Student: The target is the 5-bromo-4-chloroindolyl phosphate hydrolysis protein from an unclassified Sporosarcina.

Target sequence: MNPIKKFFARHAIMAPTSLFTWIFLTSSTSLNPLLGFAIGVGLYAGGNMTIKEIQLRSTLKQYGLGRSEYKHIEQQVIESKKKVKQLTNMYGQVRSIQAFRQVYDMAAKARKIIKIVQMNPRKFYQVESFFYAHLDSAVEITSKYGLLVNQPLKDTEIKIALQHTRETLADLNTEMERDLRNAVATDLEQLRMEIDFVDVTINKDKPLLESKGEHLNDRKTIR

Starting minibinder: SLEALKEILEDEVLDYLDDIAGYDDPRYDIDNGQDNLIKEYGGDPAKADELEATVKSNAEFKAVLQEFKDDDQAQVDIVEAELAKVEAAIAALN

The predicted pose of the binder on its target:
């Protein structure tokens, strides 16, 4: 169920119920109108929380994840997007064409990995080292490179450190390429199936399309 | 879901557009360093190699910025095409 339908279903059911309850209690009893309002607000809030929990459980069932696992992965995606932004904000600090291309390539790969995990949270476990190590290292090494390249000194030691740091960026870029390959192995097939569903729907065929599924069977409906 | 896919694609477009706008940020304008070197080192043969290296690096850096801007715009065009298909499918289902 899409987020818009979940939002409208939740409020379409609970808002009229709460309003009717408040009017009925106020009209039919000697209750204080404030008490009737408080009871109505309580029913509205409680009902919305219950519907929200049911919708969350449906999402967790679709991906075969525990609540804690899903929330952790979601938080890692949020944190990683911030780190990618930090990385792209450092483009102007790296005064080397080679370093600039390396940082651009790493940021592009990081975006793709994060998108894959957003679309299929179970993929997180195939690219854990990206989230826990490689992206952080990319931000740290790029920051250190920026500090070194902006030193006013031109001595040999600084030049050697700059070269070593460029080589480290290239190695890290290679590690992120491996992370991206791990992330795309099966999930590319699922993305293609979702896009093909859109094409079939537009062409007025409504085949019984299989829902997204990453680990179990690409023929099965997860939802 | 189609709505979840739509949100992911919309966010991706916005991220690329933010980067494209960021390439025009004056902090990427390294010509200031070049102008200062021309003023400081102009007419000094001992510093001519350093000036030439800086000028070449600035020109190359600008070319790379334009290359990345063009690449990011190409990605925006691709993602917007896919977003249009998803939006049409959502409209057809509603």
């Amino acid at each position: 169920m899409n987020p818009i339908k979940k939002f409208f279903a939740r409020h379409a059911i609970m808002a009229p119920t709460s309003l009717f309850t408040w009017i009925f209690l106020t009209s039919s009893t000697s209750l204080n109108p404030l008490l009737g309002f408080a009871i109505g607000v309580g029913l509205y809030a409680g009902g919305n929380m219950t519907i929200k929990e049911i919708q969350l459980r449906s999402t967790l069932k679709q991906y075969g994840l525990g609540r804690s696992e899903y929330k952790h992965i979601e938080q890692q995606v949020i944190e990683s997007k911030k780190k990618v932004k930090q990385l792209t904000n450092m483009y102007g600090q790296v005064r080397s064409i080679q370093a600039f291309r390396q940082v651009y390539d790493m940021a592009a790969k990081a975006r793709k990995i994060i998108k894959i995990v957003q679309m299929n949270p179970r993929k997180f476990y195939q690219v854990e080292s990206f989230f826990y190590a490689h992206l952080d290292s990319a931000v740290e090494i790029t920051s250190k490179y920026g500090l070194l390249v902006n030193q006013p000194l031109k001595d040999t030691e600084i030049k050697i450190a700059l070269q070593h740091t460029r080589e480290t960026l290239a190695d890290l870029n290679t590690e992120m390429e491996r992370d991206l390959r791990n992330a795309v192995a099966t999930d590319l097939e699922q993305l293609r199936m979702e896009i093909d569903f859109v094409d079939v729907t537009i062409n007025k065929d409504k085949p019984l399309l299989e829902s997204k599924g990453e680990h179990l069977n690409d023929r099965k409906t997860i939802r | 879901s189609l709505e979840a896919l739509k949100e992911i694609l919309e966010d991706e477009v916005l991220d690329y557009l933010d980067d494209i706008a960021g390439y025009d940020d004056p902090r990427y304008d390294i010509d200031n360093g070049q102008d200062n070197l021309i003023k400081e080192y102009g007419g000094d043969p001992a510093k001519a190699d350093e000036l030439e290296a800086t000028v070449k690096s600035n020109a190359e850096f600008k070319a790379v910025l334009q290359e990345f801007k063009d690449d990011d715009q190409a990605q925006v065009d691709i993602v917007e095409a896919e977003l249009a298909k998803v939006e049409a499918a959502i409209a057809a289902l509603n």

All structures and outcomes here are computer predictions, with nothing measured in a lab.

What happens when the binder's glutamate 60 goes to phenylalanine and phenylalanine 68 to leucine?

Tutor: Predicted affinity falls sharply. In the starting design, our template, Glu60 rests against the target's Ile97, and Phe68 against its Phe100, Arg101 and Tyr104. Both mutations lie in the binder's second helix. Leucine may fill that aromatic patch poorly, but the mutant cannot be placed reliably on the target, and this pair alone does not show which mutation is responsible.

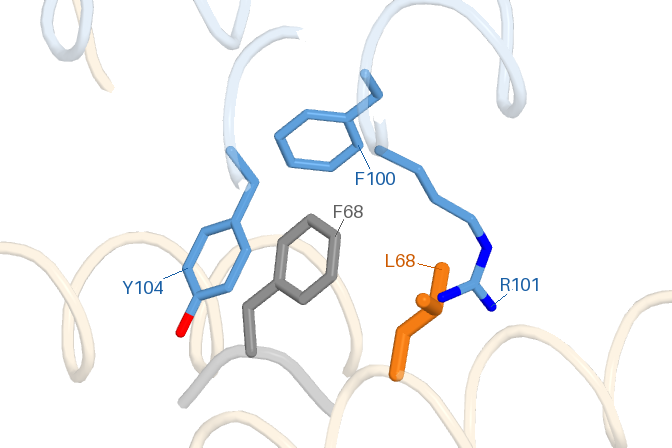
Phenylalanine 68 to leucine, overlaid on the template's pose, with the old side chain gray, the new one orange and target residues Phe100, Arg101 and Tyr104 blue. In every panel, a dashed line is a polar contact in that particular model; the text goes by what most predictions agree on, which may be fewer bonds.

Student: What about serine 1 to methionine with valine 64 to phenylalanine?

Tutor: This mutant comes out far behind in the prediction. The template's Ser1 has no lasting contact, while Val64 nestles among the target's Ile97, Phe100 and Arg101. A bulky ring could crowd that spot, though with two mutations and an uncertain pose, that is only an inference.

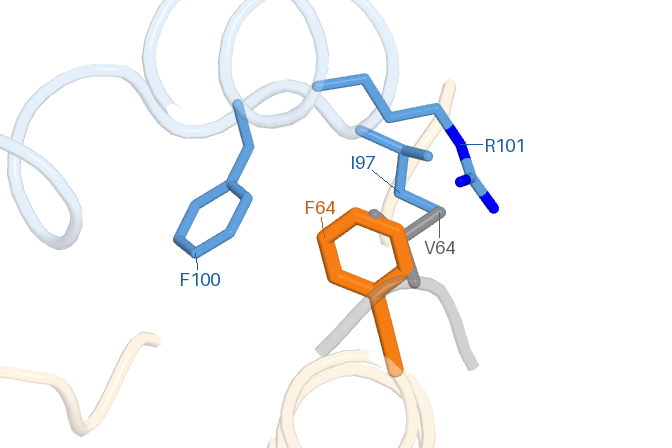
Valine 64 to phenylalanine, beside target residues Ile97, Phe100 and Arg101.

Student: And glutamate 50 to alanine with phenylalanine 68 to glutamate?

Tutor: It is far inferior by the score. The binder's Glu50 has no regular partner on the target, so suspicion falls on position 68. Glutamate might in principle pair with the target's Arg101, but it also puts a charge where a ring covered Phe100 and Tyr104. No dependable pose shows where it ends up.

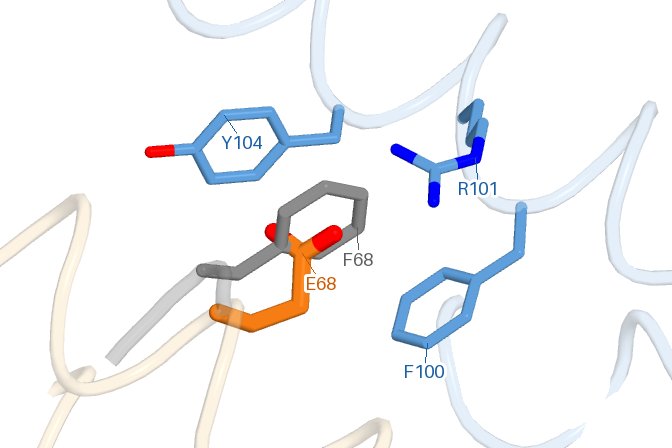
Phenylalanine 68 to glutamate, overlaid on the template's pose near target residues Phe100, Arg101 and Tyr104.

Student: How do glutamate 12 to methionine and lysine 85 to tyrosine fare?

Tutor: Predicted affinity falls. Glu12, in the binder's first helix, lies along the target's Lys115 and forms a salt bridge with it, which neutral methionine cannot do. The binder's Lys85 makes no consistent contact. Losing the charge pair is the likelier cause, although the mutant's placement is uncertain.

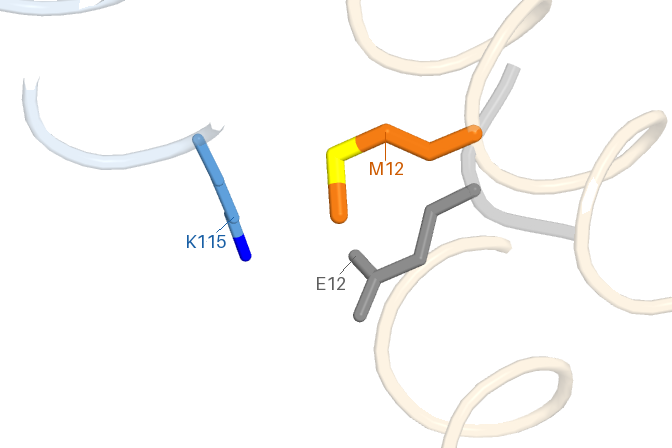
Glutamate 12 to methionine, with the target's Lys115.

Student: What comes of leucine 2 to methionine plus glutamate 67 to aspartate?

Tutor: The prediction puts it well behind the template. The binder's Leu2 has no stable contact, whereas Glu67 pairs with the target's Arg101. Aspartate keeps the charge but is one carbon shorter, so it may not reach. Without a trustworthy pose or separate mutants, that remains a guess.

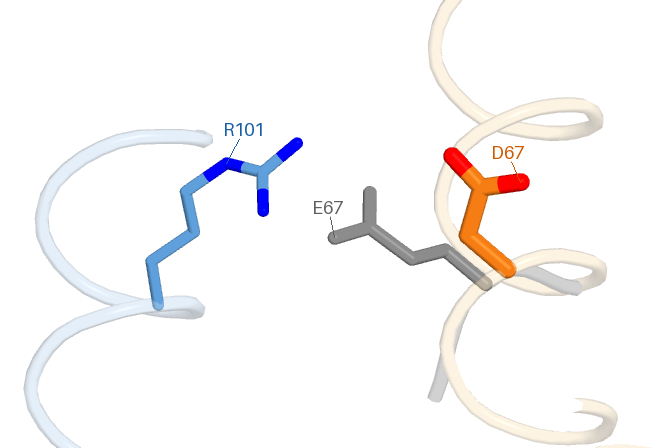
Glutamate 67 to aspartate, overlaid on the template's pose beside the target's Arg101.

Student: What does leucine 5 to glutamine do?

Tutor: Predicted affinity rises, and this mutant becomes the template. Gln5, in the first helix, leans on the target's Met119 just as leucine did. The binder also shifts, bringing its Leu9 against the same methionine. Glutamine can pack with its carbon stem while its polar tip tolerates water, which may suit a partly exposed site and allow the new fit.

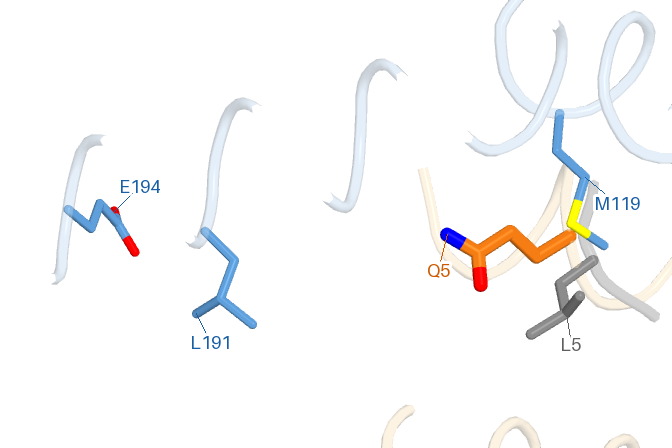
Leucine 5 to glutamine, with target residues Met119, Leu191 and Glu194.

Student: With Gln5 in place, what about asparagine 32 to phenylalanine and valine 64 to histidine?

Tutor: That pair is inferior by the score. Position 32 goes from no regular contact to grazing the target's Arg95. His64 keeps the target's Ile97 but gives up Phe100 and Arg101, and the binder's Phe61 and Leu65 lose Ile97 and Phe100, respectively. There are gains too: binder Glu50 and Ser57 hydrogen bond to the target backbone at Lys154 and Arg95, and Phe68 reaches Ile97. These apparently fail to compensate, perhaps because the larger, more polar histidine disrupts the hydrophobic cluster.

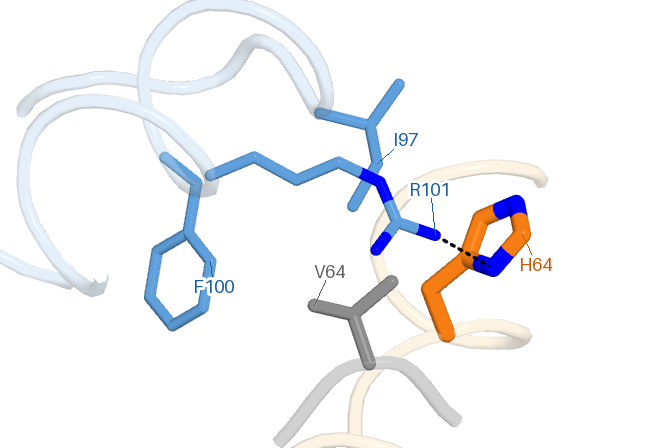
Valine 64 to histidine, near target residues Ile97, Phe100 and Arg101.

Student: And aspartate 70 to glutamate with aspartate 71 to methionine?

Tutor: Predicted affinity is about unchanged, so the template stays. In the second helix, position 70 has no firm contact either way. Asp71 only brushes the target's Tyr104, while Met71 settles against it. Methionine suits an aromatic neighbor, yet the added contact brings no evident benefit.

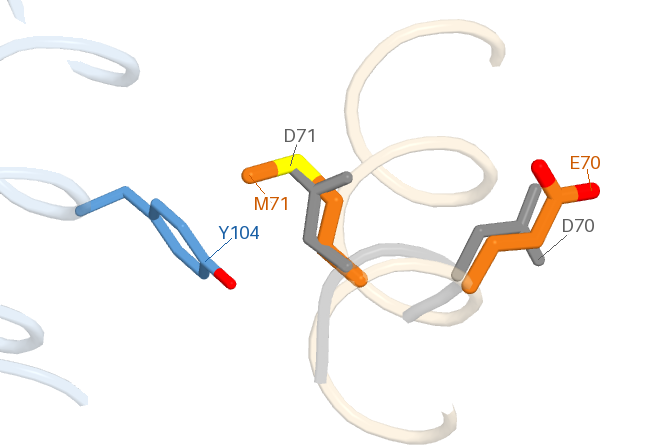
Aspartate 71 to methionine and aspartate 70 to glutamate, with the target's Tyr104.

Student: What about phenylalanine 68 to leucine by itself?

Tutor: It comes out far behind in the prediction. In this template, Phe68 touches the target's Phe100, Arg101 and Tyr104, and its backbone hydrogen bonds to Tyr104. Leucine still meets both aromatics but loses Arg101 and the hydrogen bond. This mutation alone is thus enough for a large drop, suggesting that the site needs a broad, flat side chain as well as a hydrophobic one.

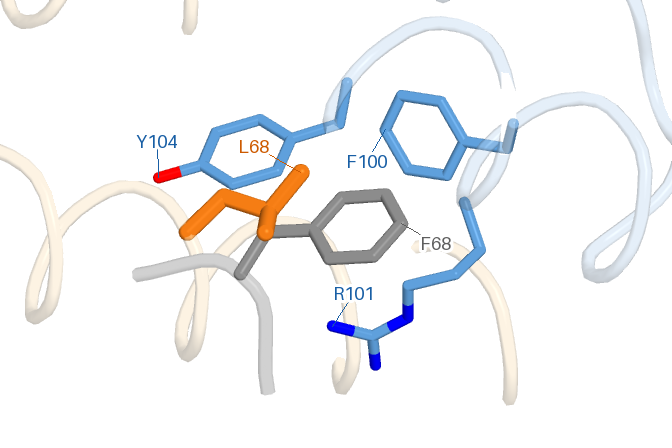
Phenylalanine 68 to leucine, among target residues Phe100, Arg101 and Tyr104.

Student: How about tyrosine 16 to glutamine with aspartate 71 to phenylalanine?

Tutor: Predicted affinity falls steeply. Tyr16, in the first helix, lies against the target's Arg111, and aromatic rings are good partners for arginine. Glutamine removes that ring, while Phe71 adds bulk where aspartate only skimmed the target's Tyr104. Either could hurt, and no reliable pose separates them.

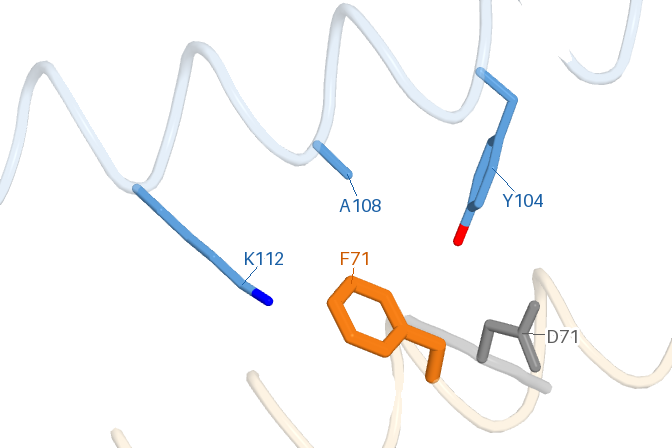
Aspartate 71 to phenylalanine, with target residues Tyr104, Ala108 and Lys112.

Student: And aspartate 77 to serine?

Tutor: It is roughly level by the score and is not carried forward. Neither side chain at this second-helix position engages the target consistently, which probably explains why removing the charge matters so little.

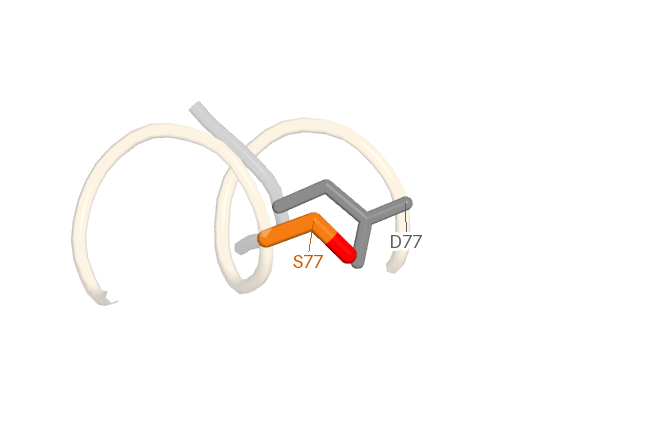
Aspartate 77 to serine, with no target residue near enough to draw.

Student: What does tyrosine 28 to phenylalanine do?

Tutor: Predicted affinity holds about steady, and the template keeps tyrosine. Tyr28, in the first helix, sits against the target's Tyr91 and hydrogen bonds to the backbone of its Thr88. Phenylalanine lacks that bond but touches Tyr91 and Gly92, while the binder's Phe61 slips off the target's Ile97. The hydroxyl appears dispensable.

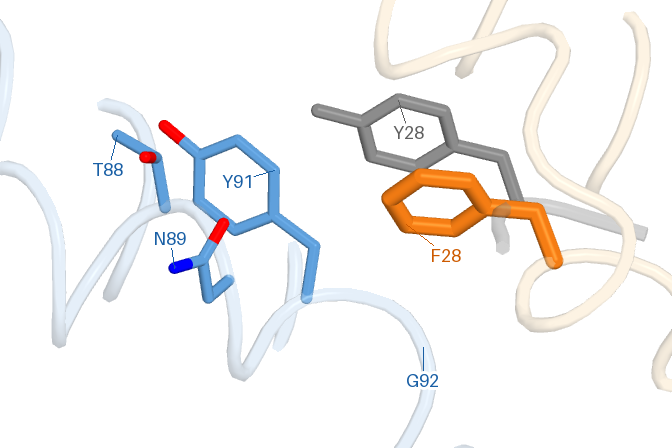
Tyrosine 28 to phenylalanine, with target residues Thr88, Asn89, Tyr91 and Gly92.

Student: What about leucine 9 to lysine?

Tutor: The mutant is greatly inferior by the score. Leu9 gives the target's Met119 a hydrophobic partner, whereas lysine loses that contact and places a positive charge near the target's Lys115. The binder's Phe61 also parts from Ile97 on the target. Lost packing and charge repulsion at position 9 probably act together.

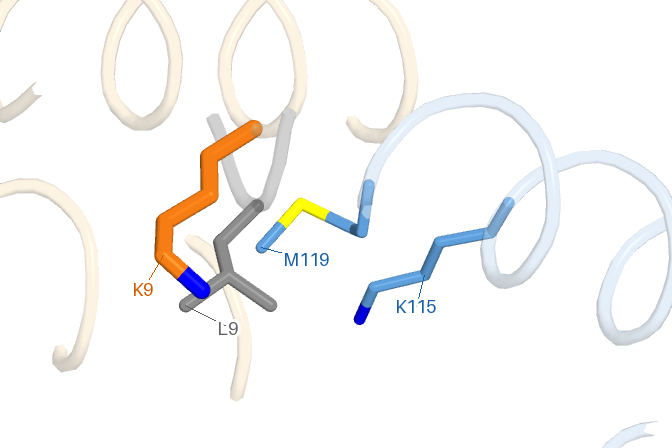
Leucine 9 to lysine, beside target residues Lys115 and Met119.

Student: And phenylalanine 68 to methionine?

Tutor: It comes out behind in the prediction, though by less than leucine. Met68 likewise keeps the target's Phe100 and Tyr104 but loses Arg101 and the backbone hydrogen bond. Elsewhere, binder Glu10 gains a salt bridge to target Lys5, and binder Phe61 reaches target Gly92. Those gains, or methionine's length and flexibility, may soften the loss of the ring.

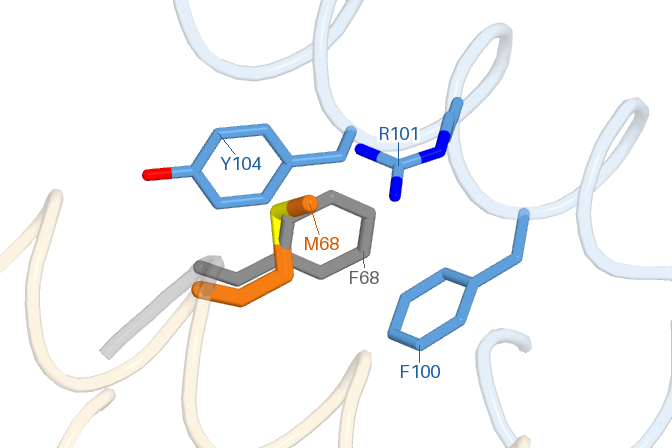
Phenylalanine 68 to methionine, with target residues Phe100, Arg101 and Tyr104.

Student: How do glutamate 7 to alanine and proline 26 to leucine fare?

Tutor: They come out ahead in the prediction, and both join Gln5 in the template. Glu7 hardly reaches the target's Asn2, but the small Ala7 fits against it. Pro26 has no lasting contact, while Leu26 covers the target's Tyr91 and Gly92. Meanwhile the binder's Tyr28 lets go of target Thr88 and Tyr91. Leucine may take over that patch, and it generally suits a helix better than proline, but neither of these first-helix mutations can be credited alone.

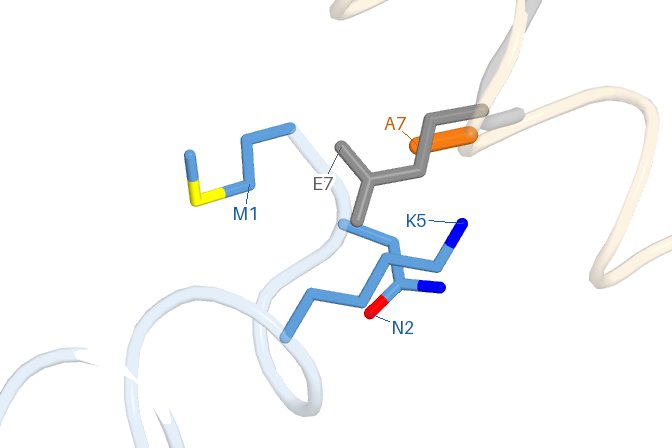
Glutamate 7 to alanine, near target residues Met1, Asn2 and Lys5.

Student: On that template, what does phenylalanine 61 to leucine do?

Tutor: Predicted affinity falls a long way. Phe61, in the second helix, now spans the target's Arg95 and Phe100, and leucine reaches only Phe100. As at position 68, a ring seems able to cover an aromatic and an arginine together in a way that leucine cannot.

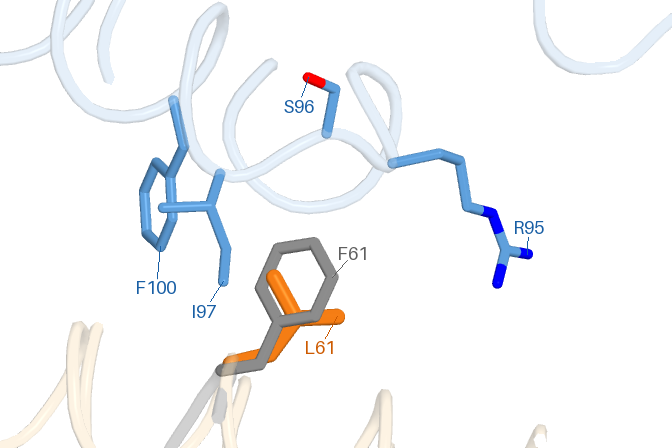
Phenylalanine 61 to leucine, with target residues Arg95, Ser96, Ile97 and Phe100.

Student: What about phenylalanine 68 to methionine together with aspartate 72 to alanine?

Tutor: By the score, it is far inferior. Met68 retains the target's Phe100, Arg101 and Tyr104 this time, but Ala72 loses both the hydrogen bond and the packing that aspartate had with Tyr104. The binder shifts, its Tyr23 meets that tyrosine, and the backbone of its Ser1 loses a hydrogen bond to the target's Gln62. Asp72 plausibly matters, but methionine was already harmful on the previous template, so the blame cannot be divided.

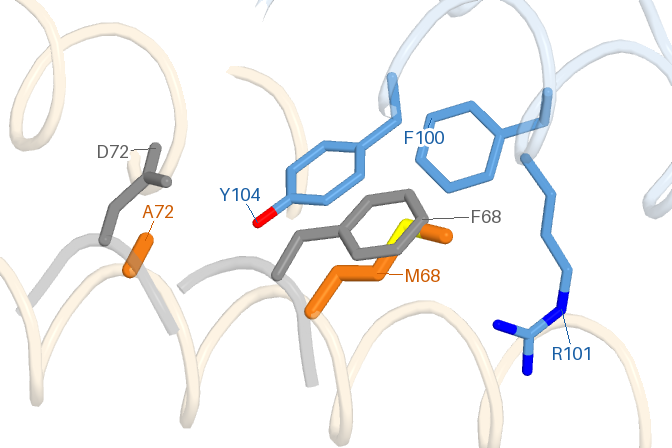
Phenylalanine 68 to methionine and aspartate 72 to alanine, with target residues Phe100, Arg101 and Tyr104.

Student: And aspartate 19 to serine with glutamate 67 to alanine?

Tutor: The prediction leaves this mutant far behind. Asp19, in the first helix, forms salt bridges with the target's Lys85 and Arg111, whereas serine merely grazes Arg111. Ala67 gives up the bridge to the target's Arg101. Binder Ser1 and Val64 also lose target Gln62 and Ile97, respectively, though binder Tyr23 gains target Tyr104. Removing acids that face a basic surface is the likely cause, with each mutation's share unknown.

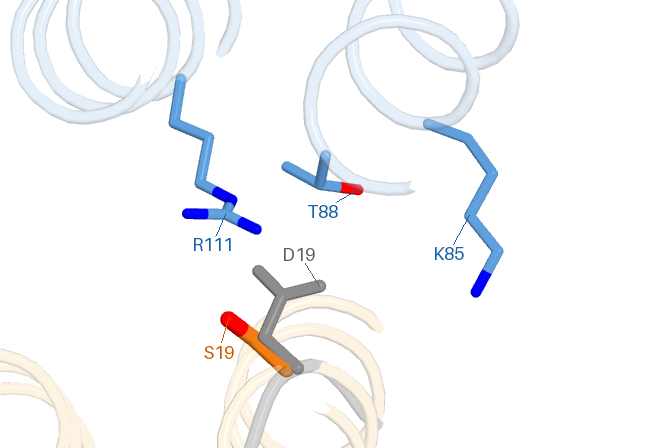
Aspartate 19 to serine, with target residues Lys85, Thr88 and Arg111.

Student: Which design is best overall?

Tutor: It is the template carrying leucine 5 to glutamine, glutamate 7 to alanine and proline 26 to leucine. Its predicted affinity is far above that of the starting design, and its interface is modelled with confidence.

Final sequence: SLEAQKAILEDEVLDYLDDIAGYDDLRYDIDNGQDNLIKEYGGDPAKADELEATVKSNAEFKAVLQEFKDDDQAQVDIVEAELAKVEAAIAALN

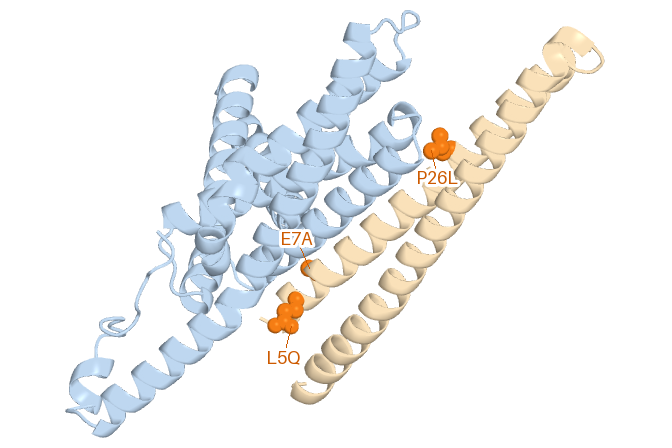
The whole final complex, with the target pale blue, the binder pale orange and the side chains that differ from the start as orange spheres.

Student: So what does this target want from a binder?

Tutor: The predictions favor a closely fitted hydrophobic cluster supported by acidic side chains. On the binder's second helix, Phe61, Val64, Leu65 and Phe68 cover the target's patch of Arg95, Ile97, Phe100, Arg101 and Tyr104. Single mutations support keeping the rings at 61 and 68. Paired mutations suggest, less firmly, a compact hydrophobic residue at 64 and an aspartate at 72 to hydrogen bond with the target's Tyr104.

On the first helix, they favor glutamine at 5 and leucine at 9 against the target's Met119, along with the combination of a small Ala7 by target Asn2 and a hydrophobic Leu26 over target Tyr91 and Gly92. The ring of binder Tyr16 against target Arg111 may also be worth keeping.

The target's basic residues appear to want acidic partners, although that evidence also comes from paired mutations. Binder Glu12 meets target Lys115, Asp19 meets target Lys85 and Arg111, and Glu67 meets target Arg101, where side chain length may count as well as charge.

The predictions argue against removing those acids, placing a positive charge at binder position 9, putting a ring at 64 or taking one away at 61 or 68. Binder positions 28, 70, 71 and 77 tolerate some substitutions, but an extra contact does not by itself raise predicted affinity.